Engineer: The target is a Halobacteria protein of the polyketide cyclase / dehydrase and lipid transport family, possibly one domain of it.

Its sequence is: MHTVSSTRTIDTPVATVWNTIDDFGNVYRFHPDLEHSENINDAVTGEGAQRQCDFYDGGTIREEVVESVPEQRQVTNVFDLGSFPLKEMVGGFDLKPLDENSTEVTFTMSFVPKYGPVGWLMAKVMMNGQFRDIAEGILAGLDTHLQTGEVVGPDGNPEMEDAAPSARAA

The starting nanobody is: QVQLQESGGGLVQPGGSLRLSCIASGRFIKRFRIGWFRQVPGKERTFVSGIGTGRNSPYYVNSVKGRFTISRDRAKNTVYLQMNSLKPEDTAVYYCAATNLSDGLTYWGQGTQVTVSS

In silico complex, binder last:
């Protein structure tokens, strides 16, 4: 089991950060690697909610909320990894209010690779770095989405072509 | 389809310097972690250094730490390996590599020869 994490301070109240994360089927709006996402069962929030995520590079995963503590913690298990070279993957948000207008957000990814001992060294060196970069990108995308209201594209910028400088929205 | 093209190899004396370049292209290449590997004839490719998209992601094997510096120009989709204080043991073909996590494929450049000798 490998674990990577990233932490970012976001100038947004914890309730607003939570409501964005808790809107489970709309994760593509802030996750820069996702082209689309959608709810796939009747539970649209909280434990047992399931979503499908479609990556720009053609990958697809399905995942379920396995822990939901409002304004504090969401843990998701990826129960359908598609073509990813993984046996297991779990993602989690942890929220810590710093003041009424600011939240410390930590995103943690835990995973088990599929490969054997011979391929392990190369994949370990590159895969941990890639997952750390993904975690950082998710938090930067969340921050951008919360500050601009725009859907975040694959380069981490808002999808709108004329939105090169991000606007702070109240 | 990811494509990688290395350049900057050559012949250099011990103690000298070279700068390798890797021009990367592909639809989502800015999100990929890119690394340098090297291969001595008759041996497997070994990792040298890697860099990601985040602000603090350079990584080096111990044998090159302090002598090599990896950097990334995101505007040009180019990764550089500045190699200083070169030793004969650094002689190898250097390959640029990128890994697509969602399908598990590794993409390789063609390689560039680095030779360190008197």
């Amino acid at each position: 089991m490998h674990t990577v994490s990233s932490t970012r301070t976001i100038d947004t109240p914890v309730a607003t950060v939570w409501n964005t994360i808790d809107d489970f089927g709309n994760v593509y709006r802030f996750h820069p690697d996702l082209e689309h996402s959608e709810n796939i069962n009747d539970a649209v929030t909280g434990e047992g909610a399931q979503r499908q995520c479609d990556f720009y590079d053609g990958g697809t995963i399905r995942e379920e909320v396995v822990e939901s503590v409002p304004e504090q913690r969401q843990v998701t298990n990826v129960f359908d990894l598609g073509s990813f070279p993984l046996k297991e993957m779990v993602g989690g948000f942890d929220l810590k209010p710093l003041d009424e207008n600011s939240t410390e957000v930590t995103f943690t990814m835990s995973f088990v690779p599929k490969y054997g001992p011979v391929g392990w060294l190369m994949a370990k060196v590159m895969m941990n770095g890639q997952f750390r970069d993904i975690a950082e990108g998710i938090l930067a995308g969340l921050d951008t989405h919360l500050q601009t209201g725009e859907v975040v594209g694959p380069d981490g910028n808002p999808e709108m072509e004329d939105a090169a400088p991000s606007a702070r929205a109240a | 389809q990811v494509q990688l093209q290395e350049s900057g190899g050559g012949l250099v004396q011990p103690g000298g310097s070279l700068r390798l370049s890797c021009i990367a292209s592909g639809r989502f290449i800015k999100r990929f972690r890119i690394g340098w590997f090297r291969q001595v004839p008759g041996k497997e490719r070994t990792f040298v250094s890697g860099i990601g998209t985040g602000r603090n992601s350079p990584y080096y094997v111990n044998s090159v730490k302090g002598r090599f510096t990896i950097s990334r120009d995101r505007a040009k989709n180019t990764v550089y390996l500045q190699m200083n204080s070169l030793k004969p043991e650094d002689t190898a073909v250097y390959y640029c590599a990128a890994t697509n996590l969602s399908d598990g494929l590794t993409y390789w450049g063609q390689g560039t020869q680095v030779t360190v000798s008197s």

Which site are we considering?

Analyst: A helical stretch from target M122 to G137, with nearby loops and strands. Numbering is sequential along each chain, not an antibody scheme. All structures and outcomes here come from computation rather than experiment.

Engineer: Consider binder mutations G35->F in CDR1 and G52->A in CDR2. Do they raise, lower or preserve binding?

Analyst: They lower predicted binding. Neither the start nor this candidate docks convincingly, so contacts offer no explanation. The start remains the parent, the design we build on.

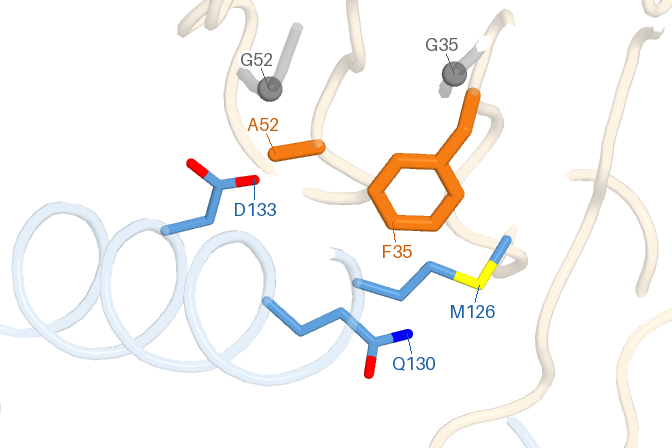
G35->F and G52->A, with old side chains gray, new ones orange, and target M126, Q130 and D133 blue. Only one of the repeated predictions is pictured each time, with dashes for its possible hydrogen bonds; only those that persist from model to model count as bonds in the text.

Engineer: Gain, loss or no change from R31->M and R33->Q in CDR1?

Analyst: A predicted loss, again without reliable placement. Removing positive charges may be costly against an acidic target.

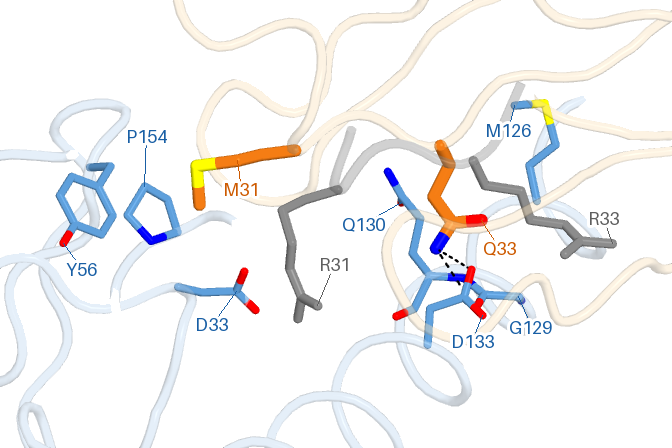
R31->M and R33->Q with target D33, Y56 and D133.

Engineer: Would G54->S in CDR2 disrupt binding?

Analyst: No, it enhances modelled binding and gives us a new parent. The binder now has a credible position, with S54 grazing target D133, E136, G137 and E161. Such light contact suggests serine may help by restraining the loop.

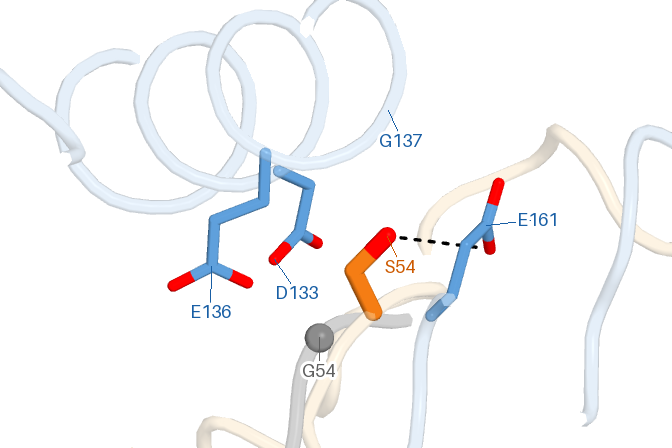
G54->S with target D133, E136, G137 and E161.

Engineer: In CDR1, F28 rests against target Y56 and P154. Does a candidate with F28->Y and S54->R bind more tightly than the parent?

Analyst: No, predicted binding is far weaker, and placement becomes uncertain. Either larger side chain might crowd the interface.

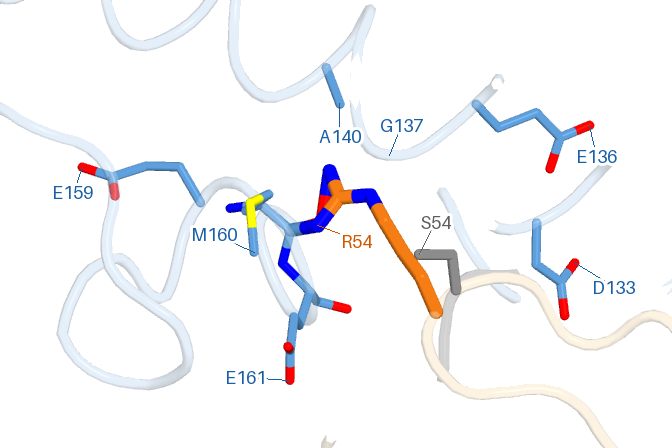
S54->R with target D133, E136 and E161.

Engineer: Binder R33 lies against target G129 and Q130 and forms a salt bridge with D133. Does R33->I with S54->N disrupt association?

Analyst: Yes, severely in the prediction, leaving no dependable arrangement. Losing the salt bridge is a plausible cause, though S54->N may contribute.

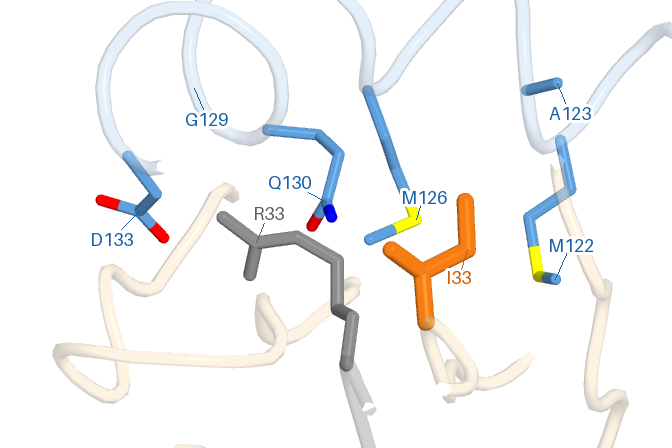
R33->I with target G129, Q130 and D133.

Engineer: Consider F28->M with Y59->F, whose CDR2 tyrosine leans on target V125. Is binding raised, lowered or preserved?

Analyst: Predicted binding drops sharply, with no trustworthy docking. The ring at 28 or the hydroxyl at 59 may matter, but their effects are inseparable here.

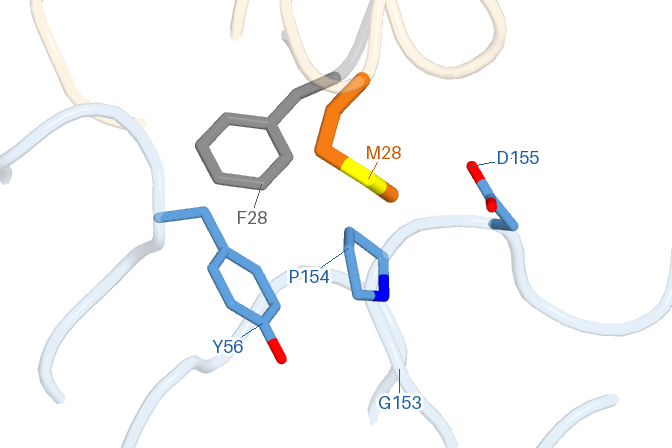
F28->M overlaid on the earlier pose, with target Y56 and P154.

Engineer: In CDR3, T99 brushes target M126 and Q130, while N100 sits against target D57. Gain, loss or no change from T99->L and N100->K?

Analyst: A large predicted gain, and both carry forward. L99 nestles against target M126 and Q130, plausibly burying more nonpolar surface, while K100 keeps the D57 contact. Binder R31 gains target Y56 and a hydrogen bond to the P32 backbone. Binder R33 leaves target G129 and adds a salt bridge to D33. Neither mutation can claim sole credit.

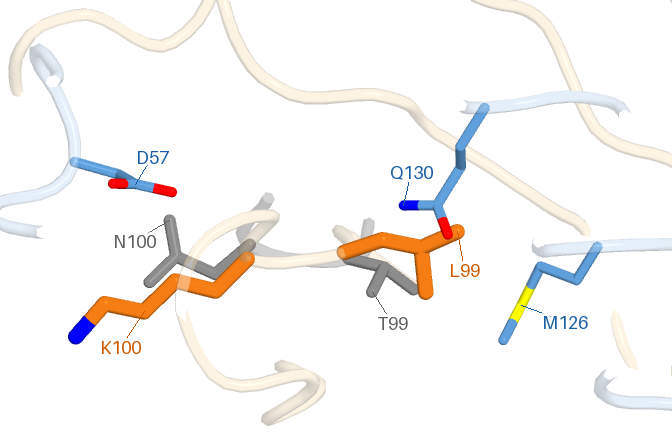
T99->L and N100->K with target D57, M126 and Q130.

Engineer: In CDR2, G52 skims target D133, which binder T53 hydrogen-bonds through backbone and side chain. Would G52->T with T53->S disrupt binding?

Analyst: Yes, computed binding suffers greatly. T52 presses on target G129 and D133, S53 lacks the backbone bond, and the binder shifts, losing its salt bridge to target D33. Added bulk at 52 may displace the loop.

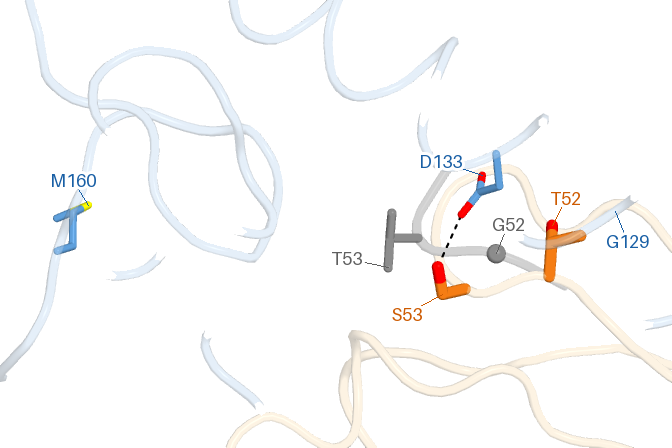
G52->T and T53->S with target G129 and D133.

Engineer: In CDR3, L101 contacts target F55, F84 and I134, and its backbone bonds to D57. Does T53->S with L101->I bind more tightly?

Analyst: No, predicted binding is much weaker. Both positions keep their hydrogen bonds, I101 trades target F84 for D33, and binder R31 loses target Y56. These modest changes hardly explain so large a drop.

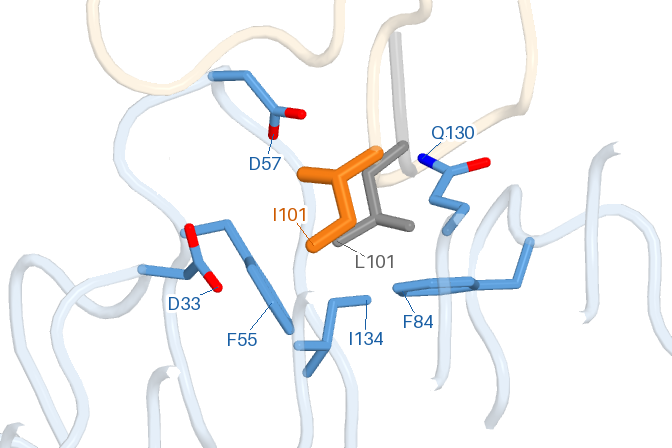
L101->I with target D33, F55, F84 and I134.

Engineer: N56 in CDR2 only just reaches target E136. Does N56->R disrupt association?

Analyst: Yes, modelled association weakens. R56 finds no lasting partner, the binder moves, and its R31 exchanges target P32 and Y56 for Q130. A nearby acid is apparently not enough to make arginine useful.

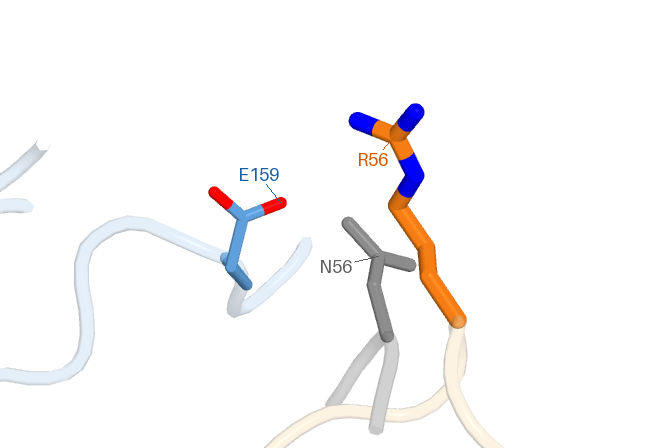
N56->R with target E159.

Engineer: Consider L101->I with D103->Q, whose CDR3 aspartate grazes target S83 and P85. Does that raise, lower or preserve binding?

Analyst: It raises predicted binding, and both join the parent. I101 meets target Q130, F131 and I134, while Q103 hydrogen-bonds to the target backbone at D57 and G58. A longer, neutral side chain probably suits the neighbourhood of acidic D57, though D103->Q is not tested alone.

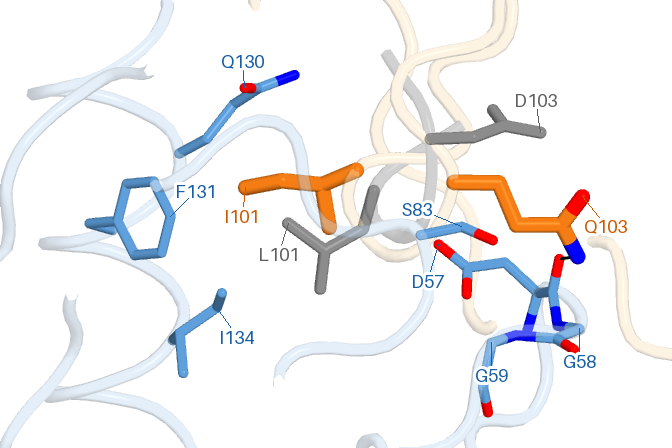
L101->I and D103->Q with target D57, G58, F131 and I134.

Engineer: F32 in CDR1 lies against target D57, and G104 in CDR3 brushes target S83 and P85. Gain, loss or no change from F32->M and G104->N?

Analyst: A heavy predicted loss, without a settled binding position. The aromatic ring, glycine's flexibility, or both may be needed.

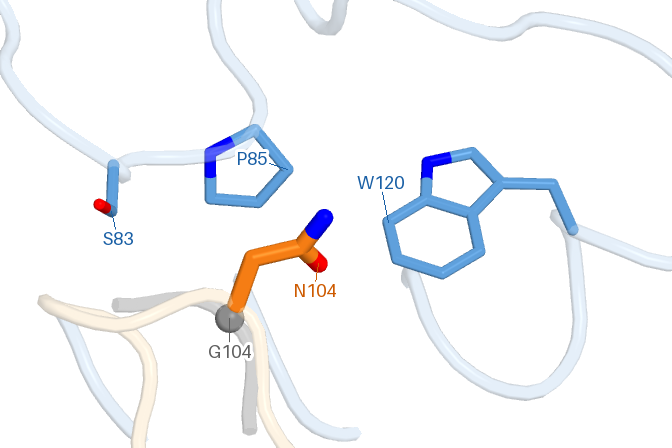
G104->N with target S83, P85 and W120.

Engineer: Binder G52 and T53 still face target D133. Would G52->T with T53->S disrupt binding in this parent?

Analyst: Yes, predicted binding again falls steeply, now with no reliable docking. This turn seems to tolerate little reshaping.

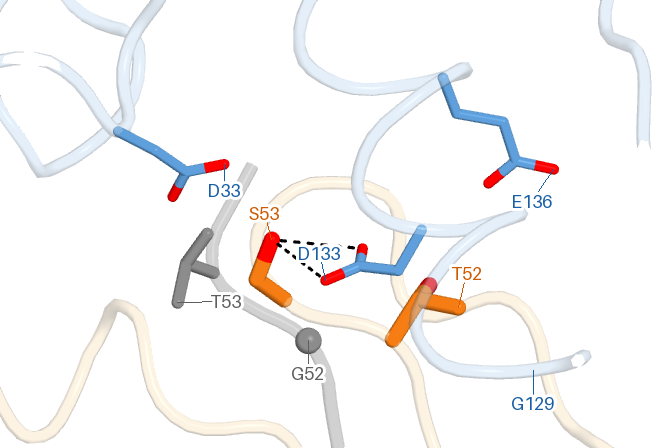
G52->T and T53->S with target D33, G129 and D133.

Engineer: Binder K100 rests against target D57. Does the K100->S candidate bind more tightly?

Analyst: Yes, it is predicted to, and becomes the parent. S100 hydrogen-bonds to the side chain and backbone of target D57, although binder I101 loses its own bond there. A short, well-placed hydroxyl seems more useful than lysine's charge.

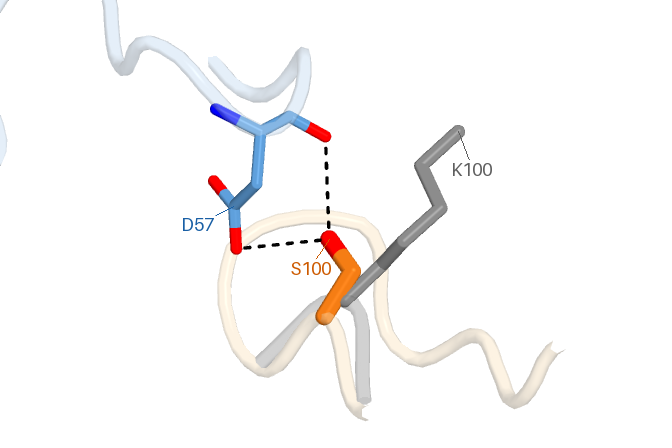
K100->S with target D57.

Engineer: K30 in CDR1 lightly contacts target P154 and D155, while R55 in CDR2 sits near the like-charged target R8. Does K30->G with R55->G disrupt association?

Analyst: Yes, strongly in the model. Neither glycine holds a contact, and the binder shifts, its F28 leaving target E35 and its R31 leaving target P32. Looser loops may outweigh any relief from repulsion.

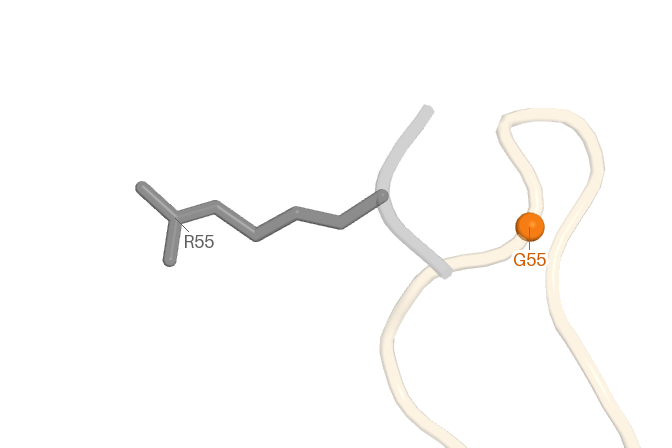
R55->G, with the old binder overlaid on the new pose and no target residue close enough to draw.

Engineer: Consider L99->Q, replacing the leucine against target M126 and Q130. Is binding raised, lowered or preserved?

Analyst: Predicted binding is greatly lowered. Q99 bonds to the target G119 backbone, and the binder slides, shedding CDR1 contacts. This single mutation suggests that position 99 needs a nonpolar side chain.

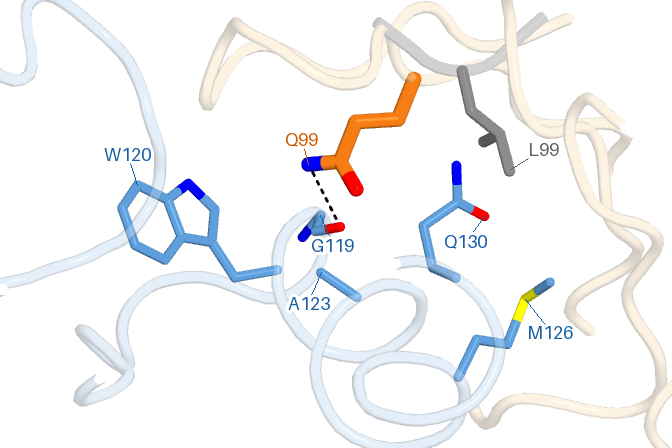
L99->Q with target G119, M126 and Q130.

Engineer: Which design is best overall?

Analyst: The one carrying G54->S, T99->L, N100->S, L101->I and D103->Q. It has a confidently modelled interface and is predicted to bind far better than the start.

Its sequence is: QVQLQESGGGLVQPGGSLRLSCIASGRFIKRFRIGWFRQVPGKERTFVSGIGTSRNSPYYVNSVKGRFTISRDRAKNTVYLQMNSLKPEDTAVYYCAALSISQGLTYWGQGTQVTVSS

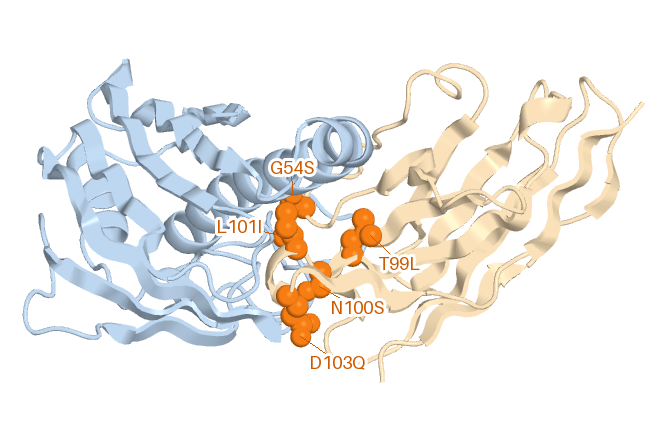
The final complex, with the target pale blue, the binder pale orange and side chains differing from the start as orange spheres.

Engineer: What does this target want from a binder?

Analyst: The predictions favor nonpolar cover over target V125 and M126, supplied by binder L99, Y59 and framework F37, F47 and V61. Binder I101 fits among target F84, P85 and F131, while binder F28 and R31 hold target Y56 and P154.

They also favor well-placed partners for the target's acids: binder R33 for D33 and D133, T53 and the S54 backbone for D133, and small hydroxyls at 100 and 102 for D57, with neutral Q103 alongside.

They disfavor glutamine at binder position 99 and arginine at 56. Less certainly, since these mutations come in pairs, they argue against enlarging binder G52 or G104, replacing F28, F32, R33 or T53, and putting glycines at 30 and 55.